# Substitutions in a minibinder against ThaA

The target was the LuxR-type helix-turn-helix domain of the transcriptional repressor ThaA from *Burkholderia thailandensis*.

Target sequence: IPGEIARVSLVERQILLWTAEGKTVSEISSILQMSVRNINFHIQNVVGKLGATNKTHAAVKATLVG

Starting minibinder: SEEEEEEEEELRVLAELVRAYRRIKRAIKNGAGPREVIRIFLEVFLELKNNADFKNFPFLRELFRAIREMVIRYIRRRRA

The two are predicted to dock like this:
Amino acid sequence: IPGEIARVSLVERQILLWTAEGKTVSEISSILQMSVRNINFHIQNVVGKLGATNKTHAAVKATLVG
Amino acid sequence: SEEEEEEEEELRVLAELVRAYRRIKRAIKNGAGPREVIRIFLEVFLELKNNADFKNFPFLRELFRAIREMVIRYIRRRRA
Repeated sequence: IPGEIARVSLVERQILLWTAEGKTVSEISSILQMSVRNINFHIQNVVGKLGATNKTHAAVKATLVG
Repeated sequence: SEEEEEEEEELRVLAELVRAYRRIKRAIKNGAGPREVIRIFLEVFLELKNNADFKNFPFLRELFRAIREMVIRYIRRRRA
């Protein structure tokens, strides 16, 4: 599990942290100054990297690791 | 819409569970006694029992179980 987190990019980590704070993609878009489309692209990538089913599952996995 | 409201509720519950997990983990690291750890867990449980949609969010149930196991494991170690 630590090795999987090491492959998560800084942007992906930021998106997961804000998701774990209860922020919607729209809110994260405003926080990070990134388009919703760009954020969804990163969510797709990090969900795949962590073997998660969706962004909530990815946020849960990230929280438990660390 | 109903989908947006459900997602917002899921995110709200997720944030609550994440905060509880971090709070309990930090309390354990700082040497908090079992009663303080149990009190934090009970606060989370009471807030969650009022959420009708919690059963519909399986990954949130998984996180709650992880929190419960962390608390149980800590209490058992302090009693051994």

All structures and effects described here were computed, and none was measured in an experiment.

## Step 1

The binder received F to T at position 57 and F to M at position 59, and the modelled interface improved. In helix 4, F59 had packed against target T53, N54 and H57, whereas M59 lay against T56, H57 and V60. Binder L14 also gained contact with target T56. Flexible methionine may have fitted better than a rigid ring, although the loop substitution at 57, which made no lasting contact before or after, could have contributed. This variant became the parent.

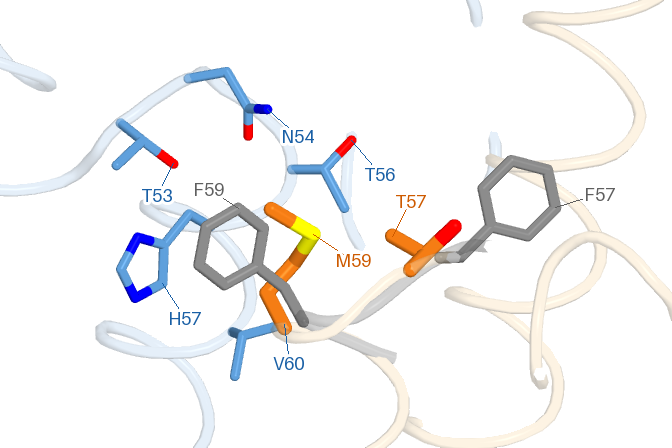
F to M at 59 and F to T at 57 near target T53, N54, T56, H57 and V60, with old side chains gray, new ones orange and target residues blue. Each close-up shows one of several predicted models, with close polar atoms joined by dashes; the text goes by what most predictions agree on, which may be fewer bonds.

## Step 2

With L to S at position 11 and E to H at position 62, the modelled interface deteriorated. In helix 1, L11 had covered target loop residues G22 and T24, but serine reached only G22. Position 62, in helix 4, remained marginal. Binder E7 gained contacts with target T24 and V25, while L14 lost T56. Reduced nonpolar cover over the loop was a plausible cause, and the parent was kept.

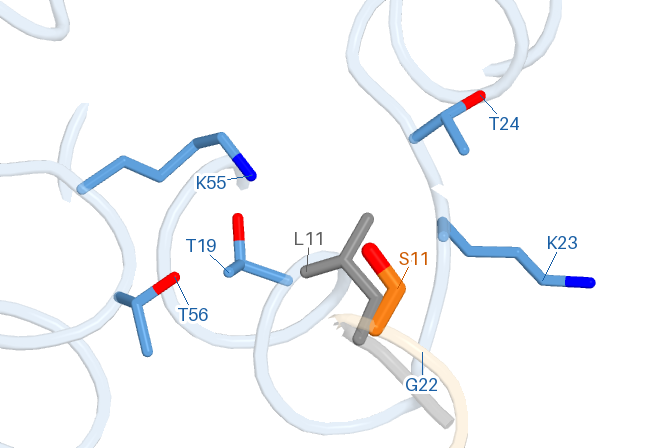
L to S at 11 beside target G22, K23 and T24.

## Step 3

The modelled interface deteriorated after E to Y at position 8 and Y to H at position 21, both in helix 1. Y8 settled against target T24, which the glutamate had only grazed. The smaller, more polar H21 kept target T63 but lost L64, which may have outweighed that gain. Neither substitution was retained.

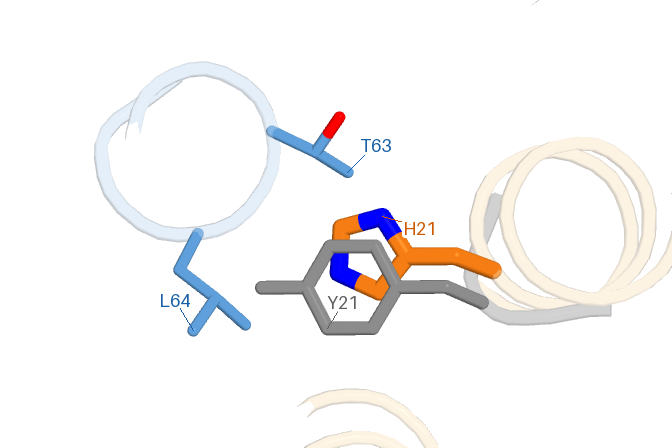
Y to H at 21 beside target T63 and L64.

## Step 4

Combining E to F at position 7 with A to D at position 15 made the modelled interface deteriorate sharply. No reliable binding arrangement was predicted, so only the parent's contacts offered clues. Phenylalanine could not replace the salt bridge from binder E7 to target K55. A15 had rested against target E21, where an aspartate would probably face charge repulsion. The parent stayed.

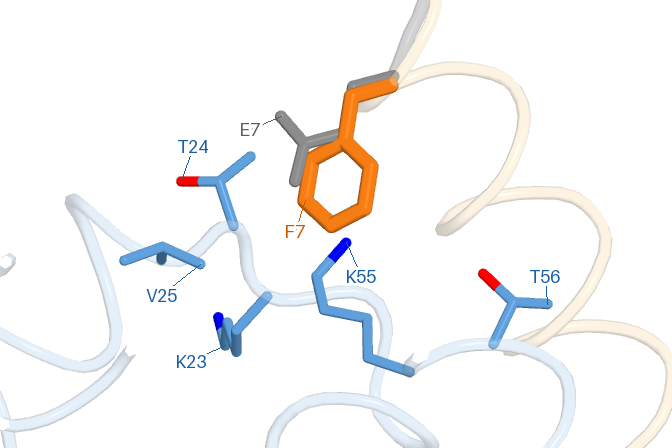
E to F at 7, laid onto the parent's pose, near target T24, V25 and K55.

## Step 5

E to V at position 7 and L to F at position 11 also caused a large deterioration of the modelled interface, and were discarded. The binder could not be placed with confidence. Valine removed the charge that had paired with target K55, and a phenyl ring may have been too bulky for leucine's place against target G22 and T24.

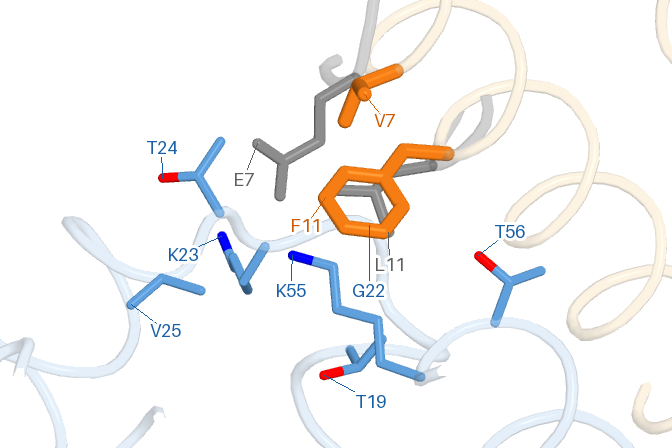
L to F at 11 and E to V at 7 near target G22, T24 and K55.

## Step 6

When helix 4 received L to K at position 60 and E to R at position 62, the modelled interface deteriorated severely. No trustworthy complex emerged. In the parent, L60 had only brushed target T56, and E62 target H57 and L64, so lost contacts explained little. Added positive charge may have been unfavorable, or lysine may have disturbed the binder's own packing. Both substitutions were dropped.

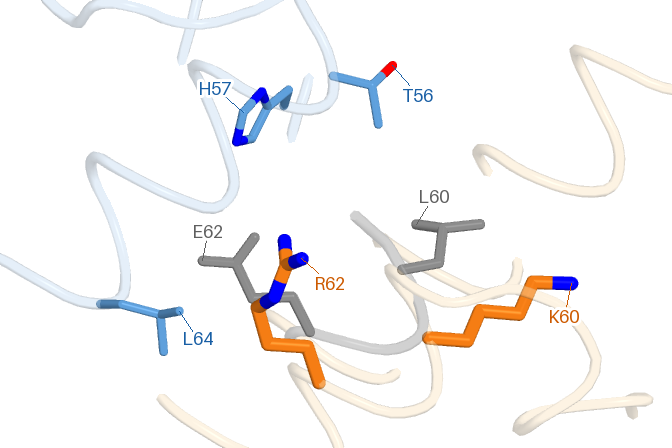
E to R at 62 and L to K at 60 near target T56, H57 and L64.

## Step 7

The pair E to Y at position 4 and L to M at position 14 brought a steep deterioration in the modelled interface. Position 4 formed no stable contact in either form. M14 kept leucine's contacts with target T19, A20 and T56 and added V60. However, binder E7 lost its salt bridge to K55, E10 its hydrogen bond to T56, and A15 its contact with target E21. The longer side chain may have displaced helix 1, gaining locally at its neighbors' expense. The parent was unchanged.

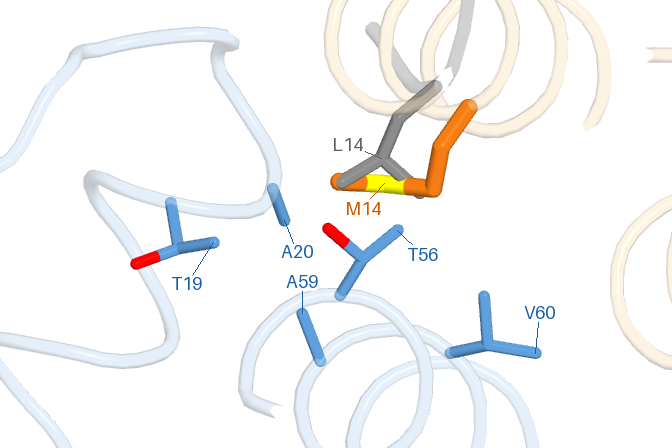
L to M at 14 among target T19, A20, T56 and V60.

## Step 8

After E to D at position 10 and E to Y at position 62, the modelled interface deteriorated greatly. Binder E10, in helix 1, had hydrogen-bonded to target T56, but D10 held no lasting contact. Aspartate has the same charge and is one carbon shorter, which suggested that reach mattered. Y62 gained packing against target V60 and L64, yet the pair was rejected.

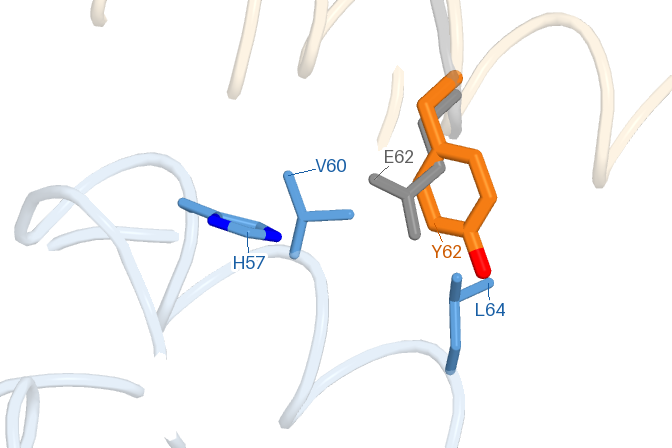
E to Y at 62 near target H57, V60 and L64.

## Step 9

V to L at position 18 came with R to Q at position 22, and the modelled interface deteriorated sharply. The variant had no dependable placement and was set aside. In helix 1 of the parent, V18 sat against target A20 and T63, while R22 formed a salt bridge with target E21. Leucine may have crowded the first site, and neutral glutamine could not preserve the charge pair.

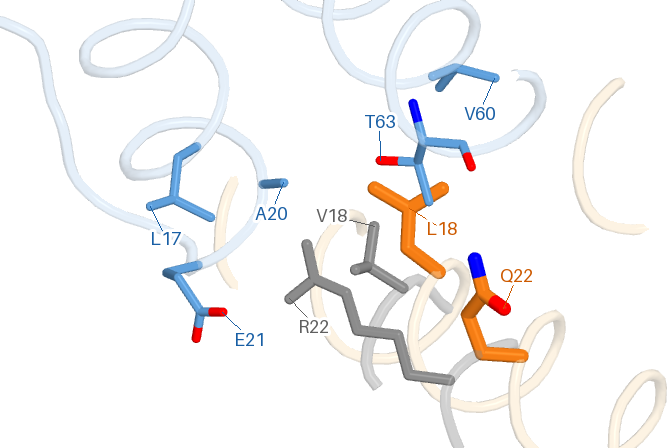
V to L at 18 and R to Q at 22 near target A20, E21 and T63.

## Step 10

A large deterioration of the modelled interface followed L to H at position 60 and L to F at position 63. H60 lost leucine's faint contact with target T56, while F63 still packed against target V60 and L64. Binder E62 gained those same two partners, but M59 lost target T56 and H57. The rings may have shifted how helix 4 sat, and neither was kept.

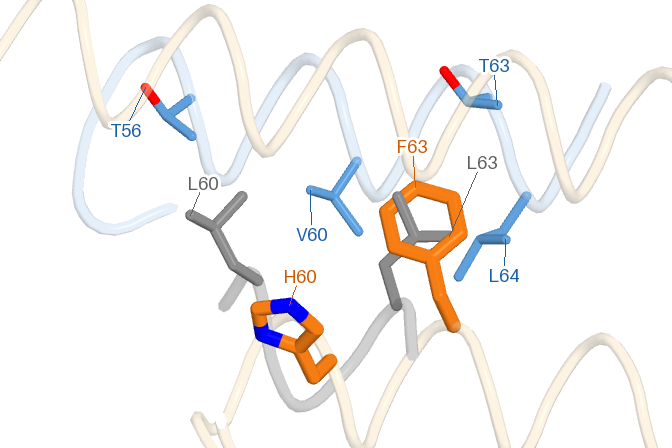
L to F at 63 and L to H at 60 near target T56, V60 and L64.

## Step 11

With L to I at position 14 and A to E at position 66, the modelled interface deteriorated heavily. I14 kept target T56 but lost T19 and A20, and binder E10 lost its hydrogen bond. Isoleucine branches closer to the backbone than leucine and probably filled this site poorly. In helix 4, E66 still touched target L64, though it put a charge beside that nonpolar residue. The parent remained.

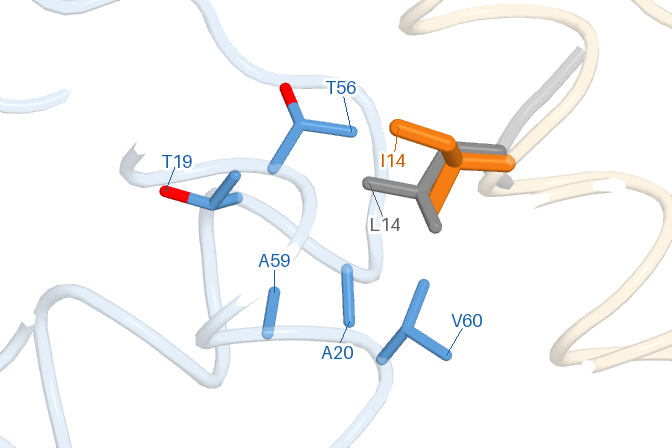
L to I at 14 near target T19, A20 and T56.

## Step 12

V to W at position 18 and E to L at position 62 made the modelled interface deteriorate severely, and were not adopted. No credible bound arrangement was found. Because E62 had been marginal, the likelier cause was the large tryptophan, which may not have fitted where valine met target A20 and T63.

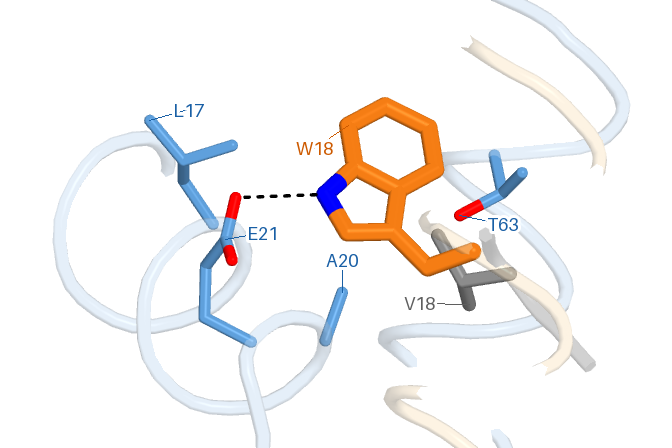
V to W at 18 near target L17, A20, E21 and T63.

## Step 13

The modelled interface deteriorated greatly with E to Q at position 7 and Y to E at position 21. Q7, similar in shape to glutamate but neutral, only grazed target K55. The binder's new E21 scarcely reached target T63 and lost L64, while L14 lost target T56. Giving up both a charge pair and aromatic packing probably accounted for the result. The parent was retained.

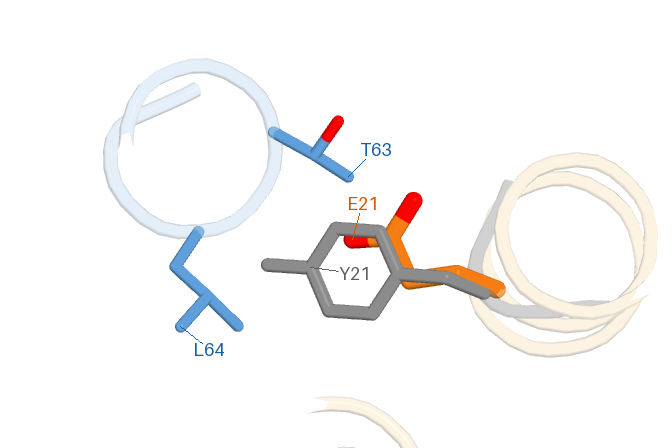
Y to E at 21 beside target T63 and L64.

## Step 14

E to F at position 7, this time with V to A at position 18, caused the modelled interface to deteriorate. F7 found no lasting partner, A18 only brushed target A20 and T63, and binder L14 lost target T56. Alanine was probably too small for valine's site. The drop was milder than in step 4, which also carried F7, hinting that D15 had added to the damage there. This variant was discarded too.

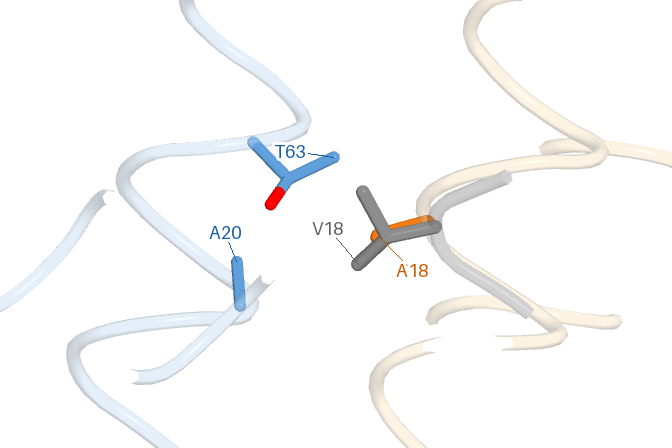
V to A at 18 beside target A20 and T63.

## Step 15

After A to S at position 15 and M to A at position 59, the modelled interface improved. S15 kept the contact with target E21, offering a small, uncharged polar group beside the acid. A59 retained target T56 and H57 but gave up V60, and binder L60 now packed against T56. Less bulk at 59 may have let helix 4 settle closer, although the two substitutions were not tested separately. This variant became the parent.

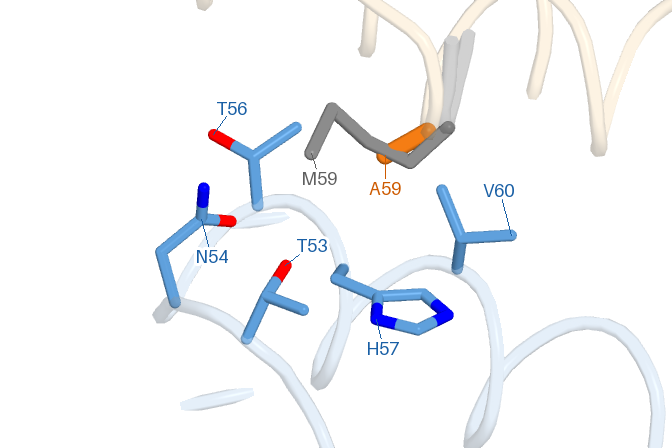
M to A at 59 near target T56, H57 and V60.

## Step 16

E to N at position 10 and L to I at position 14 produced a large deterioration in the modelled interface. N10 lost the hydrogen bond to target T56, as the similarly short D10 had. I14 again left target T19 and A20, now touching T56 and V60. Binder P58 gained target H57 and E62 gained K61 and L64, but L60 lost T56 and L63 lost L64, suggesting that the binder had shifted. The parent was kept.

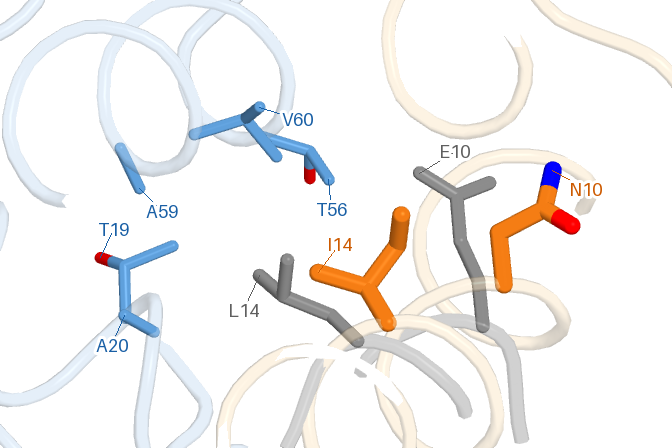
L to I at 14 and E to N at 10 near target T19, A20, T56 and V60.

## What the target favors

The best design came from step 15. It differed from the start by A to S at position 15, F to T at position 57 and F to A at position 59, and its modelled interface was greatly improved and confidently predicted.

Final sequence: SEEEEEEEEELRVLSELVRAYRRIKRAIKNGAGPREVIRIFLEVFLELKNNADFKNTPALRELFRAIREMVIRYIRRRRA

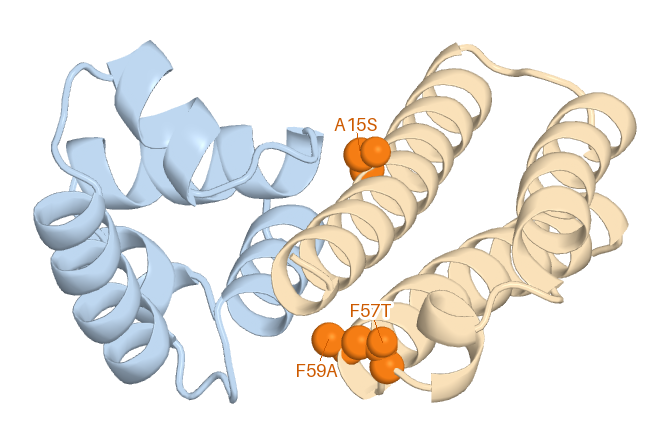
The final complex, with the target pale blue, the binder pale orange and side chains that differ from the start as orange spheres.

Substitutions always came in pairs, so preferences at single positions remain inferences. On binder helix 1, the predictions favor glutamate at 7 and arginine at 22 to pair with target K55 and E21, and a full-length glutamate at 10 to reach T56. Between them, they favor closely fitted nonpolar side chains: L11 on target G22 and T24, L14 on T19 and A20, V18 on A20 and T63, and Y21 on T63 and L64. Position 15 appears to suit a small, uncharged residue.

On helix 4, the predictions favor a small residue at 59 against target T56 and H57, with L60 on T56, L63 on V60 and L64, and A66 on L64. Binder E62 hydrogen-bonded to target H57 in the final model, and no variant replacing it improved on its parent.

The predictions argue against removing the charge pairs, shortening position 10, reshaping 11, 14, 18 or 21, placing an acid at 15, or putting charged or polar residues at 60. Extra packing at one residue is a poor guide when established contacts are lost elsewhere.